Substitutions in an antibody Fv against a HigB family toxin

The target is a type II toxin-antitoxin system HigB family toxin from Pasteurellaceae.

Target sequence: MIILGKNKLYAYVKKHPNAKSSIEDWIAIMETVQFKKPQDIKDCFRSVDFLAKNHCIFNISGNNHRLFVKVVYVAGNMIVRWIGTHSEYDKVDFNKLIDKGESNETIN

Starting Fv, numbered sequentially along each chain: VH: EVQLVESGGGLVQPGGSLRLSCAASGFSLSDDWTHWVRQAPGKGLEWVARIKPSDGDTRYADSVKGRFTISADTSKNTAYLQMNSLRAEDTAVYYCARPDPNIDFRSSDFDYWGQGTLVTVSS VL: DIQMTQSPSSLSASVGDRVTITCRASQDFGEYSPRSLAWYQQKPGKAPKLLIYWARLLKSGVPSRFSGSGSGTDFTLTISSLQPEDFATYYCQQERDDLWTFGQGTKVEIK

Modelled complex:
């Protein structure tokens, strides 16, 4: 997969150094695989939440961090839309972020 | 700290039976798969069996299918390998092993290993 | 049945040498083959130690001189500068359809 929005991941690691190794592992895995359908992601990750419009939420370092992406299966792209801590995740309405679409590519 | 300790190895005659134990500490056996891997003296590693204690799902290598039974007692946090109809080629050090419970990814590797227990099948 | 063939079966090298060990699967596992591939180090009288998982991801605490690569049927473990403590036997391992298969091992001897 090609990862778009990696700058959000690097900015998050700067604020949260304890997430660095897990995020680097996530990046390395994404760059070695090609997901064609949601089941392919389920096959590679212990826990992932699937949302509308090909969005999903990964657990990073167990439940410590959450990573919200849009998957474009036909193009082989992962678009990083948001990353945060567990407590920040509990405060976010991801359905609202999905509805905002293009205006939210740079949010959070 | 995650630890696995095997016991129950020893000398047994061909056609005999033996039960191995894998006592777990620092994690619950119900969290993930537990495997048995064996190594004959001077030889390579051979996967034997696995169990997922949460649902009792089991899988065996063809070389042991029908003779060996893997089981778990989650109240004792212990896995077992019942070995019946033992043959000379079953002579090996038997390890229990499992994945890292803290990895976010599905992987097919063995991060934690016990010290091993020796089984010798000899007349 | 899936077979894993390692090459070479043994080698002798000097401290500082670059060492390459290959692992070949009898079948192509497709785009998920890296997920199922791991490398282990085993020293005499000890249990194996996981070095690399997902074909290329370094386990925490493993020195950066170890690296993994490959996909499909062909995988490689590289030690960029061999150290005295790297004397060991190395195994590749892969899982397919709930069957785990190890390579036959590669013994690395330090001259």
């Amino acid at each position: 997969m090609i990862i778009l929005g990696k700058n959000k991941l690097y900015a998050y690691v700067k604020k949260h150094p304890n997430a660095k190794s897990s995020i680097e592992d996530w990046i390395a895995i994404m760059e070695t695989v090609q997901f064609k359908k949601p089941q392919d992601i389920k096959d590679c990750f212990r826990s992932v939440d699937f949302l509308a419009k090909n969005h999903c939420i990964f657990n990073i370092s167990g439940n410590n961090h959450r990573l919200f992406v849009k998957v474009v299966y036909v193009a082989g792209n992962m678009i990083v839309r948001w990353i945060g801590t567990h407590s920040e995740y509990d405060k976010v309405d991801f359905n609202k972020l999905i509805d905002k679409g293009e205006s939210n590519e740079t949010i959070n | 700290e995650v630890q696995l300790v095997e016991s129950g190895g020893g000398l047994v005659q061909p056609g005999g039976s033996l039960r191995l134990s894998c006592a777990a500490s620092g994690f619950s056996l119900s969290d993930d798969w537990t495997h048995w891997v064996r190594q004959a003296p001077g030889k390579g590693l051979e996967w034997v069996a696995r169990i997922k204690p949460s649902d009792g799902d089991t899988r065996y290598a063809d070389s042991v299918k029908g003779r060996f039974t893997i089981s778990a007692d989650t109240s004792k946090n212990t896995a077992y390998l019942q070995m019946n109809s033992l043959r000379a080629e079953d002579t090996a050090v038997y390890y229990c092993a499992r994945p890292d419970p803290n990895i976010d990814f599905r992987s097919s590797d063995f991060d934690y290993w016990g010290q091993g227990t020796l089984v010798t099948v000899s007349s | 049945d899936i077979q894993m063939t390692q090459s070479p079966s043994s080698l002798s090298a000097s401290v500082g040498d670059r060492v390459t060990i290959t692992c070949r699967a009898s079948q192509d596992f497709g785009e998920y083959s890296p997920r199922s591939l791991a490398w282990y180090q085993q020293k005499p009288g000890k249990a194996p130690k996981l070095l690399i998982y997902w074909a290329r991801l370094l386990k925490s605490g493993v020195p950066s001189r170890f690296s993994g690569s490959g996909s499909g049927t062909d995988f490689t473990l590289t030690i960029s500068s061999l150290q005295p403590e790297d004397f060991a036997t190395y195994y590749c391992q892969q899982e397919r359809d709930d069957l785990w298969t190890f390579g036959q091992g590669t013994k690395v001897e330090i001259k």

All structures and outcomes here are computed predictions, and none has been confirmed by experiment.

Round 1. Aspartate goes in place of heavy-chain Arg106, and histidine in place of light-chain Arg35. Arg106 lies along target residues Asp43 to Arg46 and hydrogen-bonds to the backbone of Lys42, Cys44 and Phe45, while Arg35 only grazes target Asp43. This variant should bind less tightly than the starting Fv, which remains the working design. No reliable pose emerges, and the two effects cannot be separated.

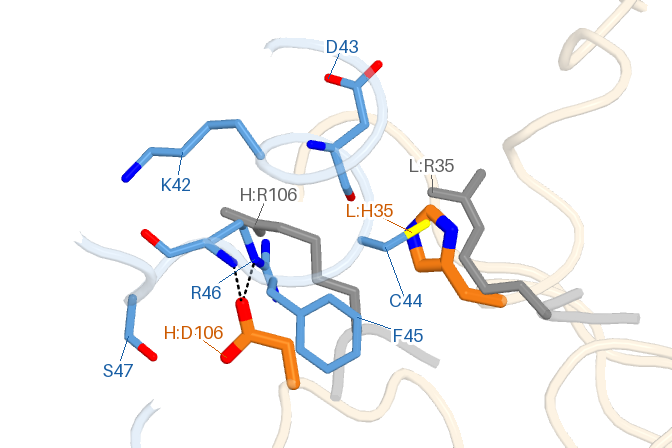
Aspartate in place of heavy-chain Arg106 and histidine in place of light-chain Arg35, with old side chains gray, new ones orange and target residues Lys42 to Ser47 blue. Here and below, any dashes link polar atoms that lie close in one sampled model; the text goes by what most predictions agree on, which may be fewer bonds.

Round 2. Proline alone goes in place of heavy-chain Arg106, whose backbone pairs with that of target Cys44. The substitution weakens predicted affinity and is dropped. The new contacts are uncertain, but proline lacks an amide hydrogen and constrains the loop, either of which could disturb that pairing.

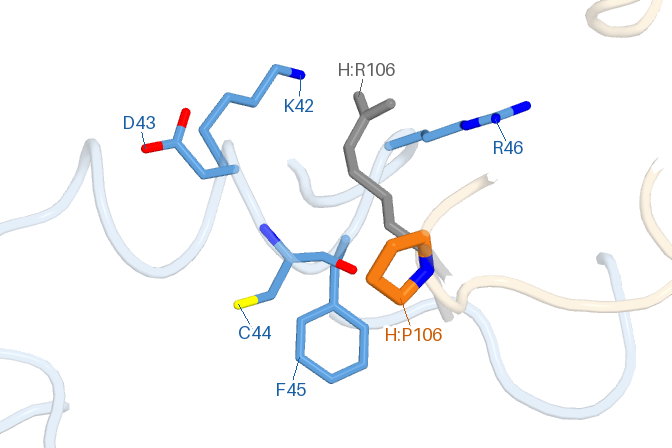
Proline in place of heavy-chain Arg106, with target residues Lys42 to Arg46.

Round 3. Threonine goes in place of light-chain Glu31, a CDR-L1 residue that brushes target Gln34 and Lys36. Carrying it, the modelled complex appears about as stable as the working design, so Glu31 stays. Threonine cannot be placed with confidence, but the tie suggests that the glutamate contributes little.

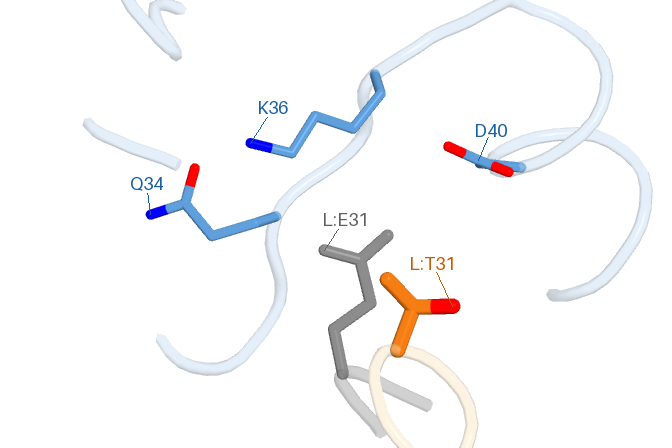
Threonine in place of light-chain Glu31, with target Gln34, Lys36 and Asp40.

Round 4. Lysine goes in place of light-chain Arg35, which skims target Asp43 from CDR-L1. Set against the working design, predicted affinity comes out about even, and Arg35 stays. Lysine rests against target Cys44, while heavy-chain Arg98 comes close to the like-charged target Arg46. Exchanging one positive side chain for another probably changes little here.

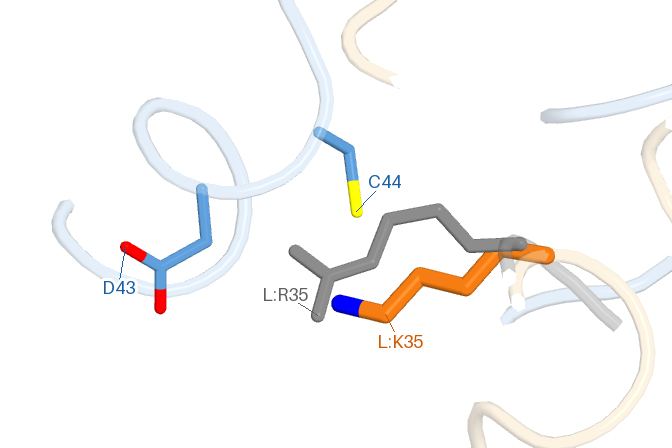
Lysine in place of light-chain Arg35, with target Asp43 and Cys44.

Round 5. Tyrosine goes in place of heavy-chain Arg106, the CDR-H3 residue that contacts target Lys42 to Arg46. Put simply, the binder is predicted to stick far more tightly, and this becomes the working design. Tyrosine gives up the hydrogen bonds to target Lys42 and Phe45 but keeps the packing from Asp43 to Arg46 and the backbone pairing with Cys44. A neutral ring plausibly covers this stretch without putting positive charge near target Lys42 and Arg46. Among other adjustments, light-chain Pro34 now meets target Thr32.

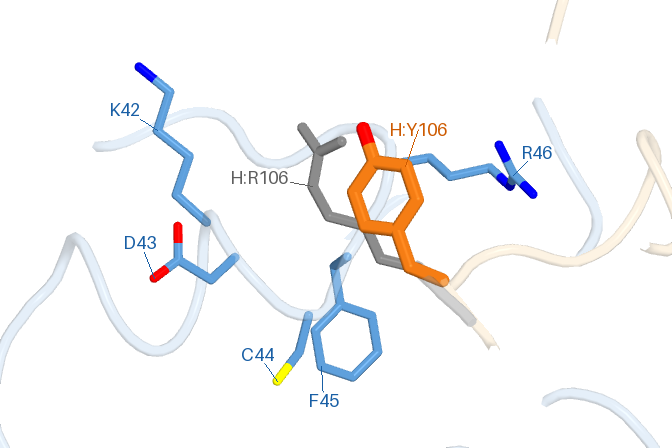
Tyrosine in place of heavy-chain Arg106, with target residues Lys42 to Arg46.

Round 6. Tyrosine goes in place of heavy-chain Phe105, which sits against target Asp25, Ile29 and Phe45. Predicted binding suffers badly, so Phe105 stays. Tyrosine keeps those contacts and even hydrogen-bonds to Asp25, but heavy-chain Asp100 loses its backbone hydrogen bond to target Arg46, and light-chain Pro34 leaves target Thr32. Accommodating a hydroxyl on this largely nonpolar patch may cost more than the new bond returns.

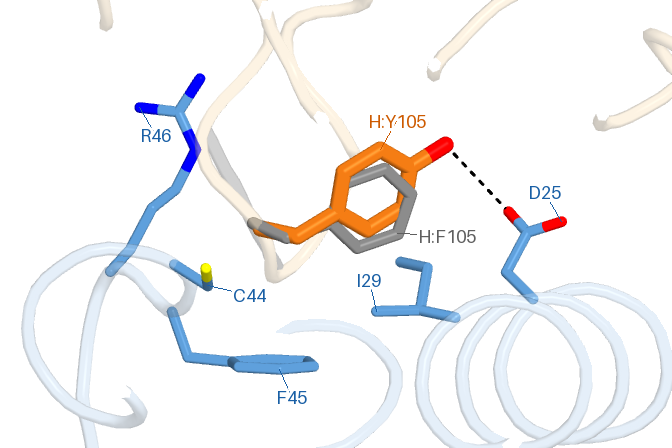
Tyrosine in place of heavy-chain Phe105, with target Asp25, Ile29 and Phe45.

Round 7. Tyrosine goes in place of heavy-chain Asp32 in CDR-H1, and arginine in place of light-chain Tyr53 in the framework. Asp32 forms a salt bridge with target Arg46, and Tyr53 hydrogen-bonds to target Asp25. The variant should bind less tightly than the working design and is set aside. Neither new residue holds a steady contact, and the pose shifts, bringing light-chain Tyr32 against target Phe35 and Asp40. Losing either polar interaction could explain the decline.

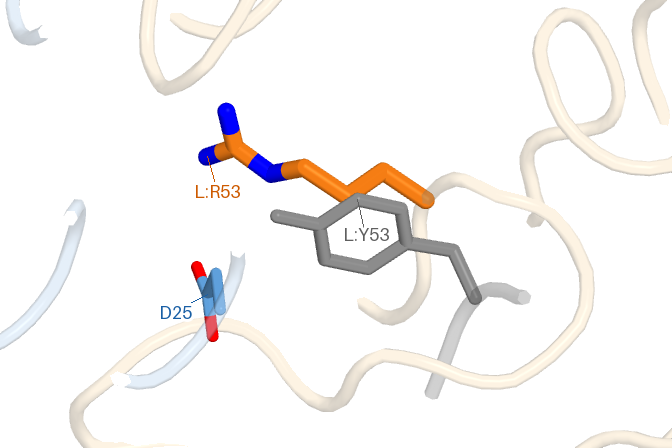
Arginine in place of light-chain Tyr53, with target Asp25.

Round 8. Phenylalanine goes in place of heavy-chain Ile103, whose backbone hydrogen-bonds to target Arg46. This greatly weakens predicted affinity, and Ile103 is kept. There is no dependable structure to explain why, though a larger ring may not fit this part of CDR-H3.

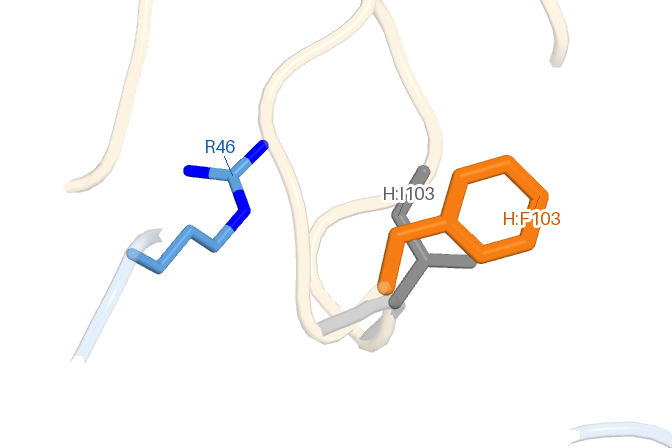
Phenylalanine in place of heavy-chain Ile103, with target Arg46.

Round 9. Serine goes in place of heavy-chain Asp57, and tyrosine in place of heavy-chain Phe105. Asp57, in CDR-H2, has no lasting target contact, whereas Phe105 touches target Asp25, Ile29 and Phe45. With both, the modelled complex appears less stable than the working design, and neither is kept. Serine is also unengaged, while tyrosine retains the packing and adds a backbone hydrogen bond to target Arg46. The contacts lost in round 6 disappear again, making tyrosine the likelier cause.

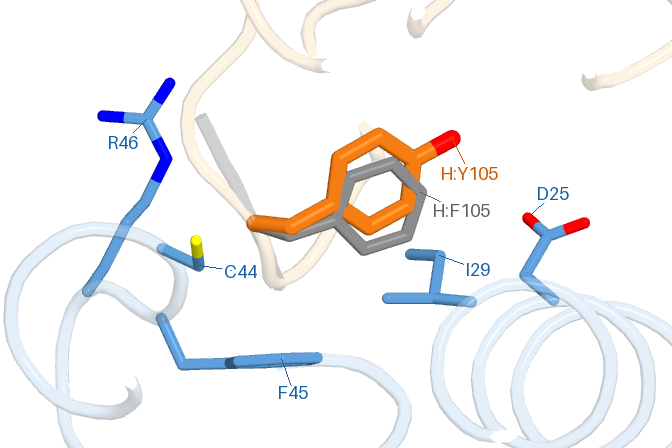
Tyrosine in place of heavy-chain Phe105, with target Asp25, Ile29, Phe45 and Arg46.

Round 10. Valine goes in place of light-chain Glu31, which now has no consistent contact with the target. Predicted affinity comes out far ahead, and valine joins the working design. It nestles against target Val33, Phe35, Asp40 and Cys44. This mostly nonpolar patch with one acidic residue probably suits valine better than glutamate. The similarly shaped but more polar threonine gave no gain, albeit in an earlier design. Elsewhere, heavy-chain Asn102 takes over from Asp100 and Ile103 in hydrogen-bonding to target Arg46, Ile103 settles against target Ser61 and Gly62, and light-chain Tyr53 loses its bond to target Asp25.

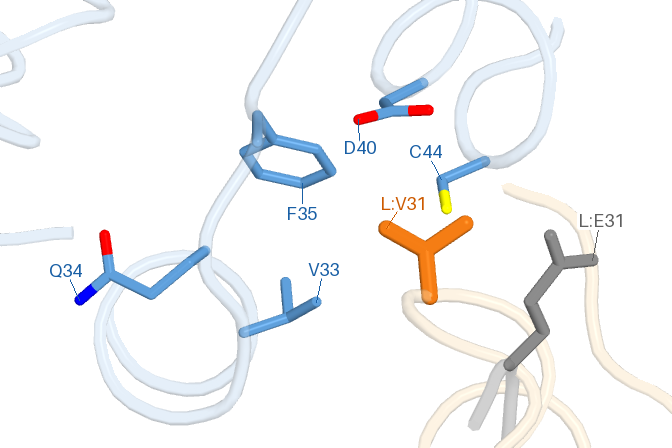
Valine in place of light-chain Glu31, with the old binder laid onto the new pose beside target Val33, Phe35, Asp40 and Cys44.

Round 11. Arginine returns in place of heavy-chain Tyr106, which covers target Asp43 to Arg46. In short, the binder is expected to stick far less tightly, so Tyr106 stays. The pose is uncertain, but the result agrees with round 5 and shows that the preference for tyrosine persists alongside light-chain Val31.

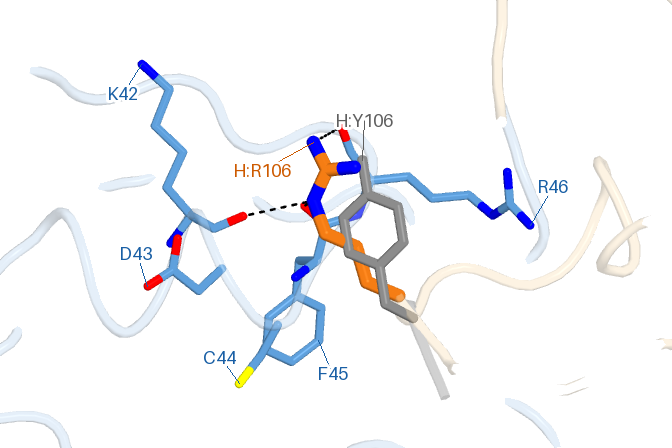
Arginine in place of heavy-chain Tyr106, with target residues Lys42 to Arg46.

Round 12. Glutamine goes in place of heavy-chain Phe105, the ring lying on target Asp25, Ile29 and Phe45. Computed binding suffers severely, and the substitution is discarded. No trustworthy pose results, but glutamine and tyrosine both add polarity, suggesting that this site prefers a wholly nonpolar side chain.

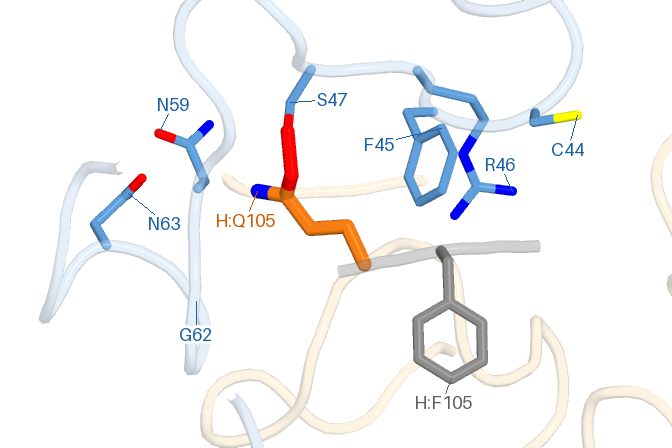
Glutamine in place of heavy-chain Phe105, with target Cys44 to Ser47, Asn59, Gly62 and Asn63.

Round 13. Serine goes in place of light-chain Arg56, a CDR-L2 residue that lies against target Ala28 and Thr32 and forms a salt bridge with target Glu31. The variant should bind far less tightly, so Arg56 remains. Serine makes no steady contact, probably because it is too short to reach this helix. Light-chain Tyr53 regains its bond to target Asp25, but heavy-chain Asn102 and Ile103 lose the contacts they gained in round 10.

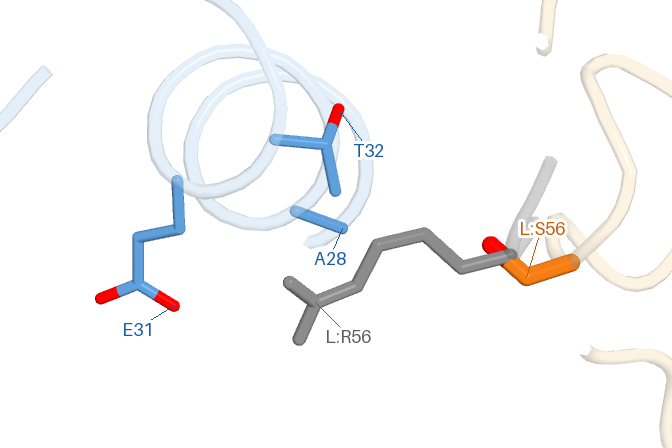
Serine in place of light-chain Arg56, with target Ala28, Glu31 and Thr32.

Round 14. Methionine goes in place of light-chain Pro34, which rests on target Thr32 and Val33. This sharply weakens predicted affinity and is not kept. Methionine touches only Val33. Light-chain Tyr32 and Leu57 also lose hold of target Asp43 and Asp25, respectively, although heavy-chain Asp32 gains a salt bridge with target Arg46. The long side chain may unsettle the fit of CDR-L1.

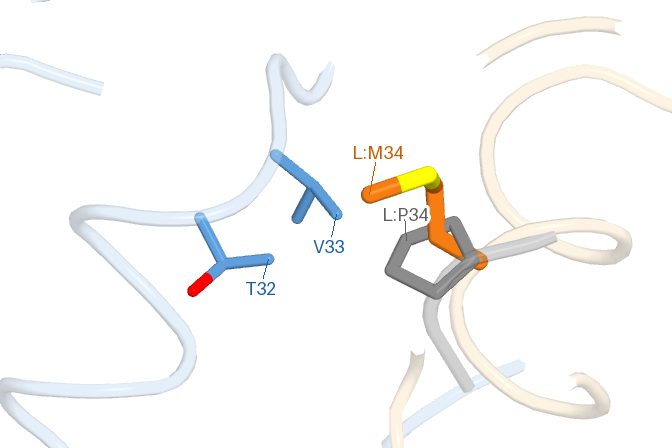
Methionine in place of light-chain Pro34, with target Thr32 and Val33.

Round 15. Lysine goes in place of light-chain Tyr32, and alanine in place of light-chain Pro34. Tyr32 touches and hydrogen-bonds to target Asp43, while Pro34 meets target Thr32 and Val33. Carrying both, the modelled complex appears more stable and becomes the working design. Lysine lies against target Asp43, and alanine only grazes proline's former partners. Lysine's charge may suit the aspartate, and alanine may fit where methionine does not, but the contacts do not clearly explain the gain, and neither substitution can be credited alone.

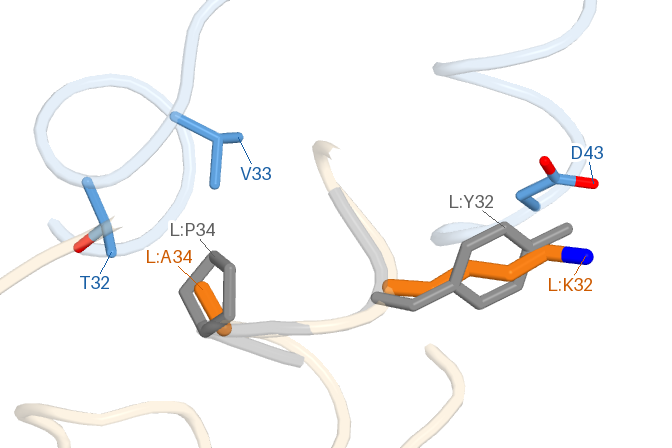
Lysine in place of light-chain Tyr32 and alanine in place of light-chain Pro34, with target Thr32, Val33 and Asp43.

The best design overall carries heavy-chain Tyr106 with light-chain Val31, Lys32 and Ala34, and is predicted to bind far more tightly than the starting Fv.

Final sequence: VH: EVQLVESGGGLVQPGGSLRLSCAASGFSLSDDWTHWVRQAPGKGLEWVARIKPSDGDTRYADSVKGRFTISADTSKNTAYLQMNSLRAEDTAVYYCARPDPNIDFYSSDFDYWGQGTLVTVSS VL: DIQMTQSPSSLSASVGDRVTITCRASQDFGVKSARSLAWYQQKPGKAPKLLIYWARLLKSGVPSRFSGSGSGTDFTLTISSLQPEDFATYYCQQERDDLWTFGQGTKVEIK

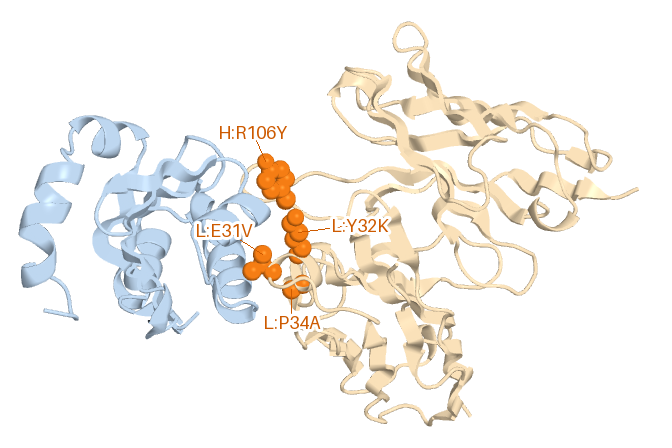
The whole final complex, with the target pale blue, the binder pale orange and side chains that differ from the start as orange spheres.

Against this target, the predictions favor a CDR-H3 that pairs backbone to backbone, heavy-chain Asp104 with target Arg46 and heavy-chain Tyr106 with target Cys44. Among the heavy-chain side chains tried, they prefer isoleucine at 103, nonpolar phenylalanine at 105 against target Ile29 and Phe45, and an uncharged tyrosine ring at 106.

On the light chain, they favor a small nonpolar valine at 31 for the patch around target Val33 and Phe35, a long arginine at 56 reaching the helix at target Thr32, and lysine at 32 together with alanine at 34. Light-chain Trp54 and Leu57 also cover target Ile29, though neither was varied, and light-chain position 35 accepts arginine or lysine.

The predictions disfavor phenylalanine at heavy-chain 103, added polarity at 105, and aspartate, arginine or proline at 106. They also weigh against methionine at light-chain 34, serine at light-chain 56, and jointly giving up the polar contacts of heavy-chain Asp32 and light-chain Tyr53.